The target is bacterial peptidyl-tRNA hydrolase.

Target sequence: MANDEPKQVIVVRKDLNMRRGKQIAQGAHASMKAILSEGCFMQSLQHSELVIPLTRPELQEWLEGRFTKVCVSVDSEQELLDIYQQAKDAGLICSLITDAGLTEFNGVPTNTVVAVGPAYPDDVNKITGHLKLL

Starting minibinder sequence: DEKKEKYEKYFIRYMQAIAKYFKEHLQEYKEVAKESGEDPEEVEKYLKRQKKQFKKMLLKHIENFVERYGLSEDKDEIREVLQEIVEILMAA

In silico complex, binder last:
């Protein structure tokens, strides 16, 4: 059946009451950072390249497949950071977004979103499967 | 088990390919910089920065794999990957 495909889970702090556009931008940030953090830039005098090693079969499968993302929520910074730490401890691709706070958080740097994965459901559901959809 | 060995083989293959690709990138940069008459000190500075960045990326991938799956220490393939990484880091 179709539920064994890799997915990326985007975990958003619902308690921050971000307006819709900000939530979308922060989610995009987390999704992109998770993938870009797996690579590095290689610059030459004639061109530049971003190289992302596909050392994980789930990453290649996700990129070539439906590219599924699921958005879920947490109600506190501590819950967000716990999710991030669990993803790191499990060796999964992940990212944490800290917004500089210049537009919506009174200049206070604020942790807003975590991306977990892409990973197979068996791996990512252990960490995020209990969280409510956004 | 069987799932671990599959991922280990996949990981080793990709790490070997990326190490080779990086070696080729550095050599290409050196050749183009020489043809362009770039300042040797600036070339060396770039090469050191690129090696550091690539080492950090490779180590992150290794650490994440070990955290998730572990490594079979009696595999010659793992030793070869580590040797290639060391060669990249030592070539300056």
């Amino acid at each position: 059946m179709a539920n064994d495909e890799p997915k990326q889970v985007i975990v958003v702090r619902k308690d921050l009451n971000m307006r819709r556009g900000k939530q979308i931008a922060q989610g995009a940030h987390a999704s992109m950072k998770a993938i870009l953090s797996e690579g590095c830039f290689m610059q030459s005098l004639q061109h530049s390249e971003l190289v992302i090693p596909l050392t994980r079969p789930e990453l290649q499968e996700w990129l070539e497949g439906r590219f599924t993302k699921v958005c879920v929520s947490v109600d506190s910074e501590q819950e967000l950071l716990d999710i991030y730490q669990q993803a790191k401890d499990a060796g999964l691709i992940c990212s944490l977004i800290t917004d500089a706070g210049l537009t919506e958080f009174n200049g206070v740097p604020t942790n807003t979103v975590v991306a977990v994965g892409p990973a197979y459901p068996d791996d990512v559901n252990k960490i995020t499967g209990h969280l409510k959809l956004l | 088990d069987e799932k671990k060995e599959k991922y280990e083989k996949y990981f080793i293959r990709y790490m070997q390919a990326i190490a080779k690709y990086f070696k080729e990138h550095l050599q290409e940069y050196k050749e183009v910089a020489k043809e362009s008459g770039e300042d040797p000190e600036e070339v060396e500075k770039y090469l050191k920065r690129q090696k550091k960045q690539f080492k950090k990326m490779l180590l992150k991938h290794i650490e994440n794999f070990v955290e998730r799956y572990g490594l079979s220490e009696d595999k010659d393939e793992i030793r070869e990957v580590l040797q290639e990484i060391v060669e990249i880091l030592m070539a300056a």

All structures and outcomes here are computed predictions, and none has been confirmed by experiment.

## Variant 1: N64K and E67D

In the binder's second helix, Asn64 grazes target Glu38, Arg56 and Gly91, while Glu67 grazes target Asp89 and Gly91. N64K with E67D is predicted to give a looser binder than the parent sequence, meaning the best design so far. The variant cannot be placed reliably on the target, so its contacts offer no explanation.

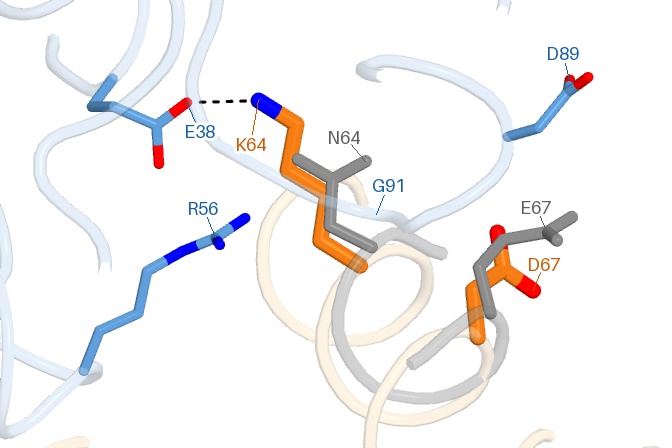
N64K and E67D, with old side chains in gray, new ones in orange, and target Glu38, Arg56, Asp89 and Gly91 in blue. Each close-up shows one of several predicted models, with close polar atoms joined by dashes; the text follows the consensus of the predictions, so the two can differ.

## Variant 2: F11I and F54H

Binder Phe11, in helix 1, rests on target Thr55, and Phe54, in helix 2, on target Met42. With F11I and F54H in place, predicted engagement is worse than for the parent sequence. No dependable binding mode emerges. Either mutation may cost nonpolar packing.

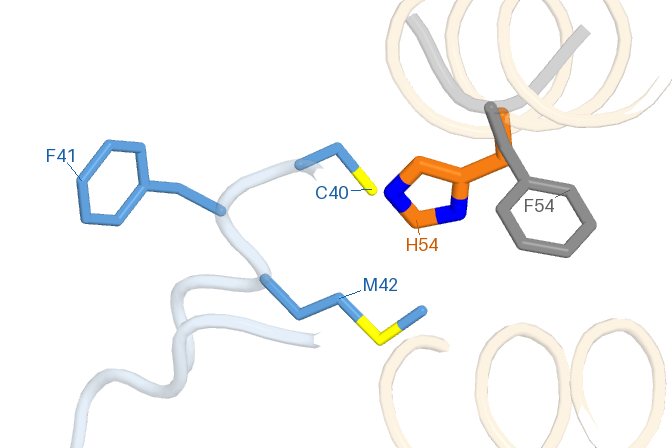
F54H, overlaid on the parent's pose, near target Cys40, Phe41 and Met42.

## Variant 3: M57F and R68F

In helix 2, binder Met57 lies against target Gly39, Cys40 and Pro53. Binder Arg68 forms salt bridges with target Glu58 and Asp123, close to the like-charged target Arg56. For M57F with R68F, the predicted call is worse. The complex is too uncertain to show which phenylalanine is responsible.

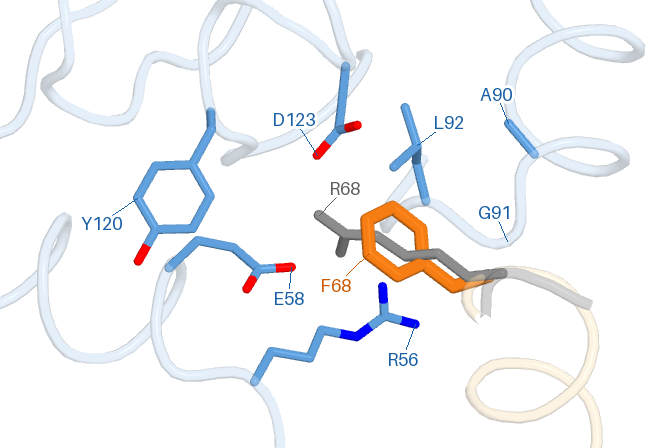
R68F, overlaid on the parent's pose, near target Arg56, Glu58 and Asp123.

## Variant 4: E67N

E67N removes the charge from binder Glu67, which only brushes target Asp89 and Gly91. The result is expected to be superior to the parent sequence in binding. Asn67 hydrogen-bonds to the backbone of target Lys88, and a neutral amide may also sit more comfortably near the acidic Asp89. E67N is carried forward.

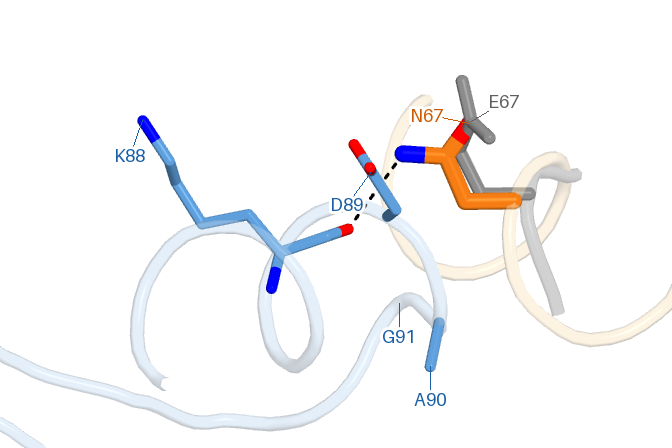
E67N beside target Lys88, Asp89, Ala90 and Gly91.

## Variant 5: Y7R and Q50N

Binder Tyr7, in helix 1, has no lasting contact in this parent, while Gln50, in helix 2, hydrogen-bonds to the backbone of target Phe41. Y7R with Q50N is predicted to make a far looser binder. Without a trustworthy structure, the loss cannot be assigned to either mutation.

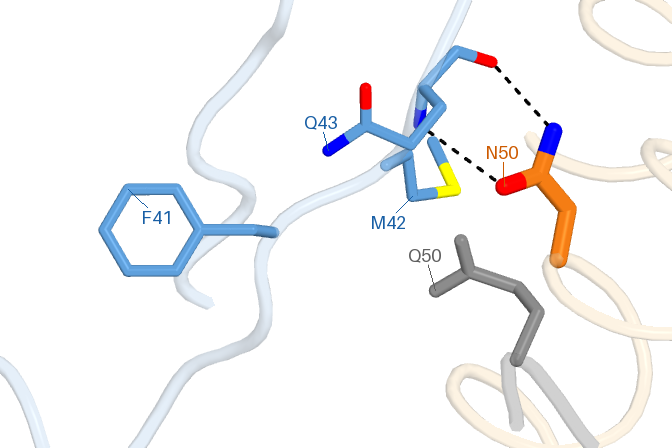
Q50N beside target Phe41, Met42 and Gln43.

## Variant 6: Y14A and Y46I

Binder Tyr14, in helix 1, covers target Leu54 and Thr55 and hydrogen-bonds to the Leu54 backbone. Binder Tyr46, in helix 2, leans on target Gln43 and bonds to its backbone. With Y14A and Y46I in place, the target is predicted to be engaged better.

Ala14 still touches target Thr55, and Ile46 has no stable partner. Binder Tyr10, Met15 and Ile18 gain packing on target Pro57, Thr55 and Val51, respectively, so removing bulk may let helix 1 settle closer. Both mutations are kept, though their separate effects are unknown.

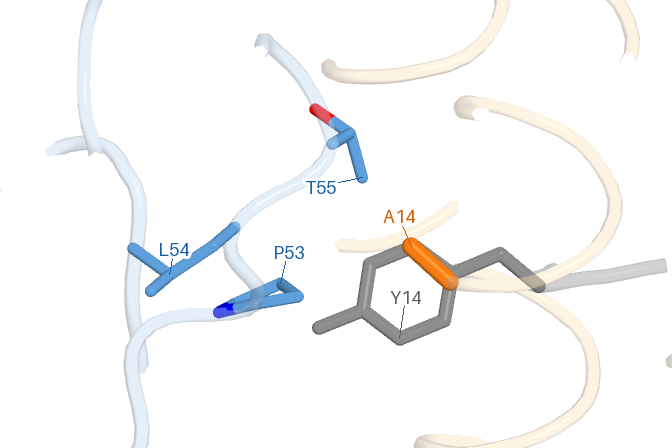
Y14A beside target Pro53, Leu54 and Thr55.

## Variant 7: Y21L and F22H

Binder Tyr21 and Phe22, in helix 1, both press on target Met42, and Tyr21 hydrogen-bonds to target Glu49. The computed call for Y21L with F22H is worse. His22 stays on Met42, but Leu21 merely skims target Val51. Losing the tyrosine's packing and hydrogen bond is a plausible cause, although the more polar histidine may contribute.

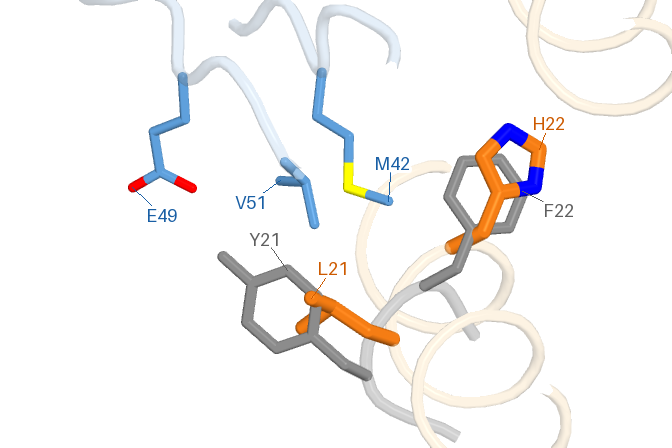
Y21L and F22H beside target Met42, Glu49 and Val51.

## Variant 8: K60R and H61E

In helix 2, binder Lys60 bonds to the target's Ser37 backbone and forms a salt bridge with target Glu38. Binder His61 nestles against target Glu38, Pro53 and Thr55, hydrogen-bonding to Thr55 and the Glu38 backbone. K60R with H61E makes predicted binding far inferior.

Arg60 makes backbone hydrogen bonds but no salt bridge. Glu61 keeps the Thr55 bond, yet brings a negative charge next to target Glu38. Trading attraction for repulsion probably explains the drop.

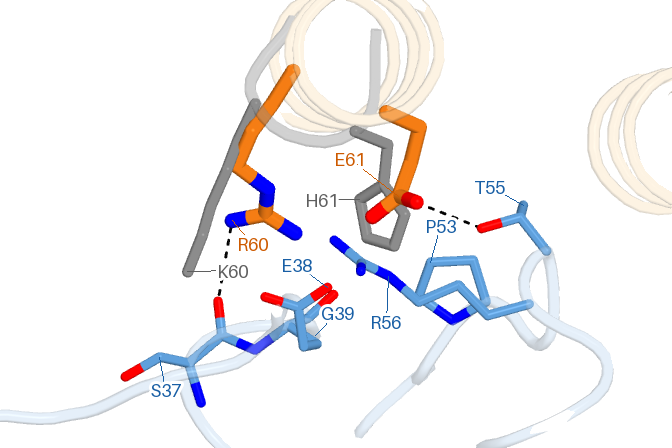
H61E and K60R beside target Ser37, Glu38, Pro53 and Thr55.

## Variant 9: S36Q

Binder Ser36, at the end of helix 1, scarcely reaches target Leu45. S36Q is predicted to make the binder neither tighter nor looser. Gln36 has only glancing contact with target Leu45 and Gln46, suggesting a peripheral position. The parent sequence keeps serine.

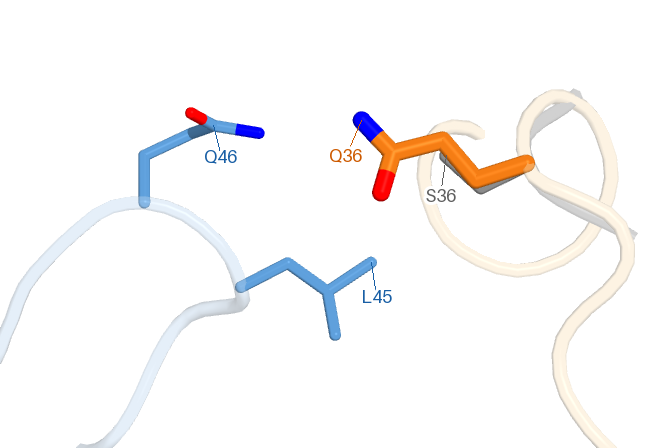
S36Q beside target Leu45 and Gln46.

## Variant 10: Q50N and R68L

Binder Gln50 now bonds to the backbone of target Gln43. Binder Arg68 touches target Leu92 and still pairs with target Glu58 and Asp123 near target Arg56. With Q50N and R68L in place, modelled engagement is better than for the parent sequence.

Asn50 keeps the backbone bond and adds packing against target Met42 and Gln43, while Leu68 just brushes target Ala90 and Gly91. Elsewhere, binder Lys6 gains a salt bridge to target Glu61 and a hydrogen bond to target Tyr120. These gains, plus relief of repulsion from Arg56, may outweigh the lost salt bridges. Both mutations are carried forward.

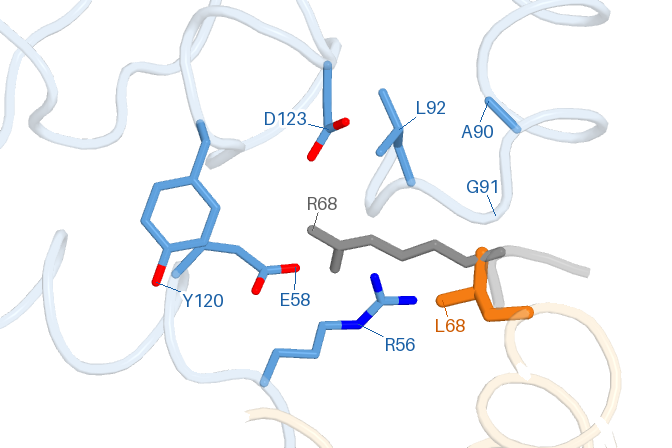
R68L near target Arg56, Glu58, Ala90, Gly91 and Asp123.

## Variant 11: S36Q and M90P

Neither binder Ser36 nor Met90, in helix 3, holds a persistent target contact. S36Q with M90P gives a far looser binder in the prediction. Gln36 again grazes target Leu45 and Gln46, and Pro90 has no regular partner. Since S36Q alone is neutral in an earlier parent, proline is the likelier cause, perhaps because it disrupts the helix's backbone hydrogen bonding.

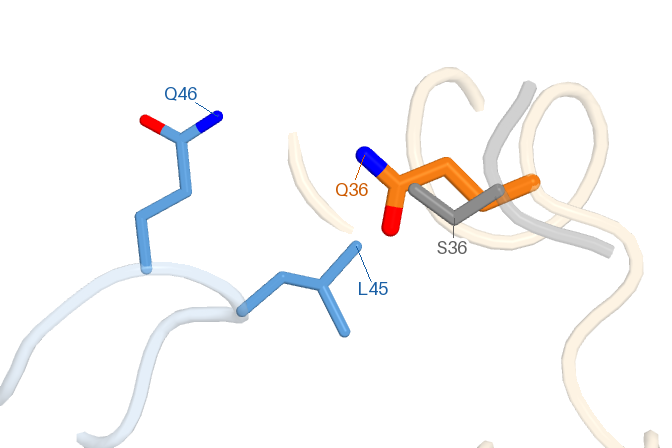
S36Q near target Leu45 and Gln46.

## Variant 12: F11S

F11S replaces the binder ring that lies on target Thr55 with a small polar side chain. The predicted call is far worse. Ser11 hydrogen-bonds to the Thr55 backbone, but binder Lys3 and Lys6 lose their salt bridges to target Asp123 and Glu61. The ring probably helps seat the start of helix 1 in a way that the new bond cannot.

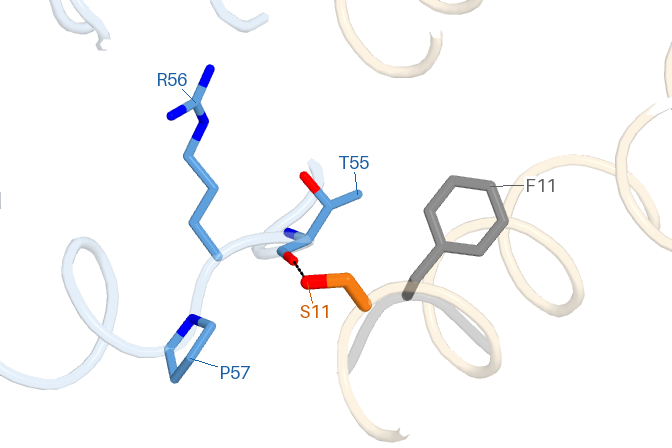
F11S beside target Thr55, Arg56 and Pro57.

## Variant 13: F11S and R49Y

Binder Phe11 sits on target Thr55, and Arg49, in helix 2, on target Gln43. With F11S and R49Y, binding is expected to be far inferior to that of the parent sequence. Tyr49 preserves the Gln43 contact and Ser11 again bonds to the Thr55 backbone, while binder Lys6 loses its partners. F11S alone could account for the result.

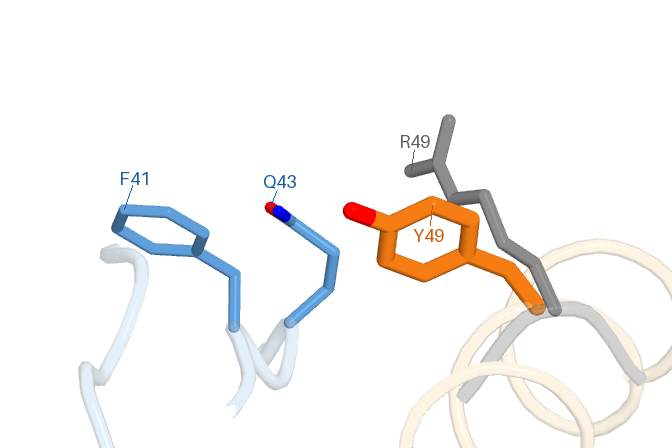
R49Y beside target Phe41 and Gln43.

## Variant 14: E38D and K60R

The binder's own Glu38, in a loop, touches target Leu45, while binder Lys60 pairs with target Glu38. E38D with K60R is predicted to loosen binding. The shorter Asp38 hardly reaches Leu45, and Arg60 bonds to the backbone of target Ser37 and Gly39, again without a salt bridge. Either loss may matter, even though both mutations conserve charge.

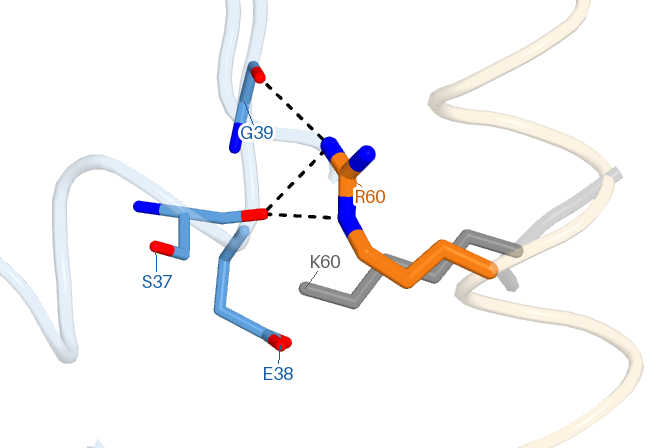
K60R beside target Ser37, Glu38 and Gly39.

## Variant 15: V32A

Binder Val32, in helix 1, rests against target Leu45. With V32A in place, the target is predicted to be engaged about as well as before. Ala32 retains only a faint touch, so this packing appears dispensable. The mutation is not kept.

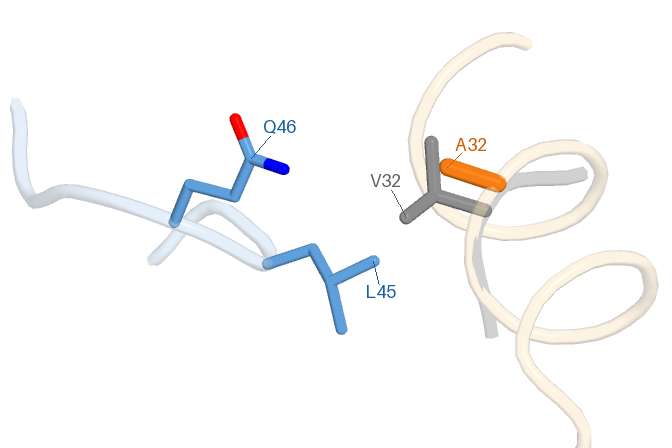
V32A beside target Leu45 and Gln46.

## Variant 16: Y10E

Binder Tyr10, in helix 1, lies across target Pro57 and Gln60. For Y10E, the computed call is far worse. Glu10 scarcely meets Pro57, and binder Lys6 loses its bonds to target Glu61 and Tyr120. Aromatic rings stack well on proline, and a flexible carboxylate is probably a poor substitute.

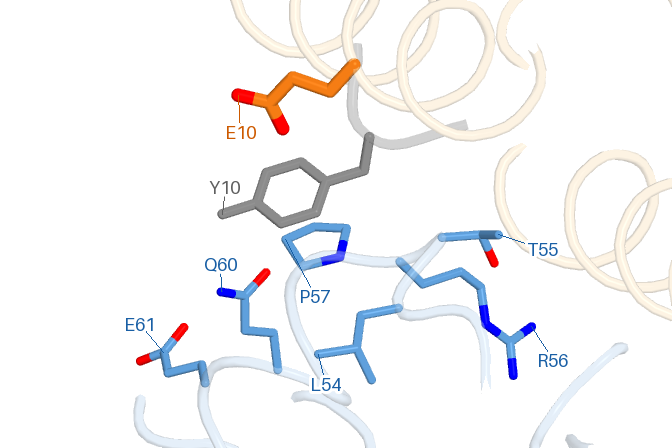
Y10E beside target Pro57, Gln60 and Glu61.

## Variant 17: K6E and Y29P

In helix 1, binder Lys6 engages target Pro57, Glu61 and Tyr120, while Tyr29 covers target Gln43, Ser44 and Leu45. K6E with Y29P leaves predicted binding far inferior. Neither new residue maintains a target contact. Charge reversal near Glu61 and a proline within the helix could each be damaging.

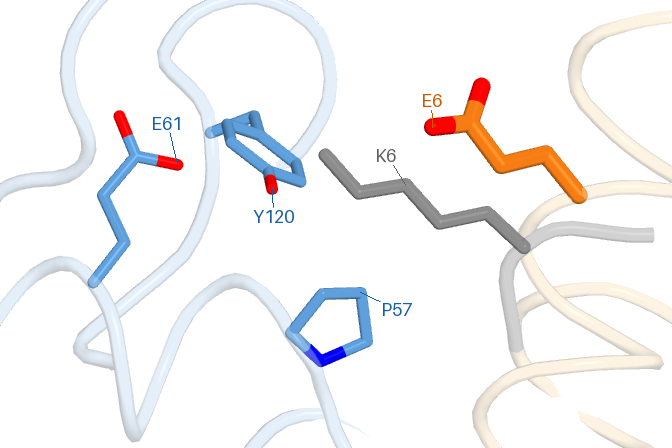
K6E beside target Pro57, Glu61 and Tyr120.

## Variant 18: Q53N and M57Y

In helix 2, binder Gln53 touches target Cys40, and Met57 fits against target Gly39, Cys40 and Pro53. Q53N with M57Y is predicted to yield a far looser binder. Asn53 shifts to target Phe41 and bonds to its backbone, while Tyr57 meets target Glu38, Cys40 and Pro53. Distant binder Lys6 loses its contacts, suggesting that the pair shifts how the binder sits.

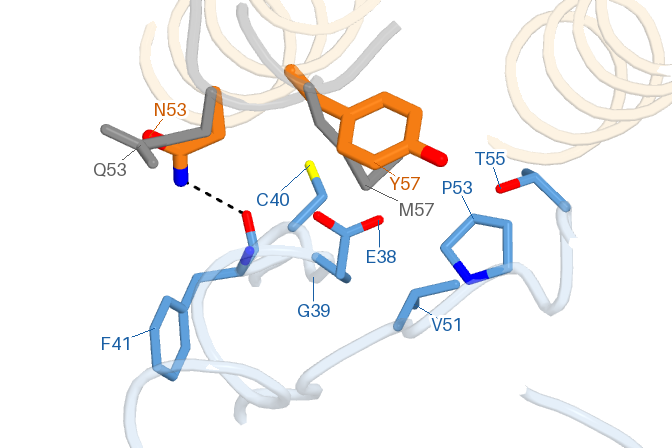
M57Y and Q53N beside target Glu38, Cys40, Phe41 and Pro53.

## The resulting design

The best design is variant 10, which carries Y14A, Y46I, Q50N, E67N and R68L. It is predicted to bind far better than the starting sequence, with a confidently modelled interface.

Final sequence: DEKKEKYEKYFIRAMQAIAKYFKEHLQEYKEVAKESGEDPEEVEKILKRNKKQFKKMLLKHIENFVNLYGLSEDKDEIREVLQEIVEILMAA

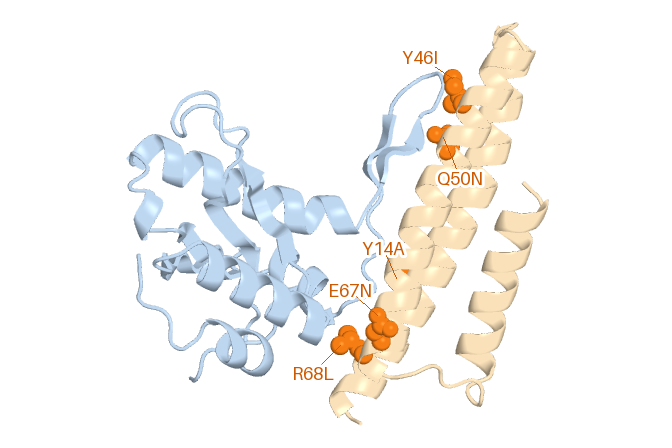
The final complex, with the target in pale blue, the binder in pale orange and side chains that differ from the start as orange spheres.

## What the target wants

The predictions favor a binder whose first two helices cover the target from Ser37 to Glu61. In helix 1, the clearest preferences are for aromatic Tyr10 on target Pro57 and Phe11 on target Thr55. Paired mutations also support Lys6 near target Glu61, Tyr29 on target Gln43 to Leu45, and Tyr21, Phe22 and Phe54 around target Met42. In helix 2, they support flexible Met57, with Lys60 and His61 facing target Glu38.

Smaller or neutral side chains are favored elsewhere on the binder: Asn67 alone, Ala14 together with Ile46, and Asn50 together with Leu68. Binder positions 32 and 36 tolerate the single changes tried.

The predictions argue against acidic residues at binder positions 6, 10 and 61, prolines within helices, and exchanging the ring at position 11 for a hydrogen bond. Of these warnings, only those for positions 10 and 11 rest on single mutations.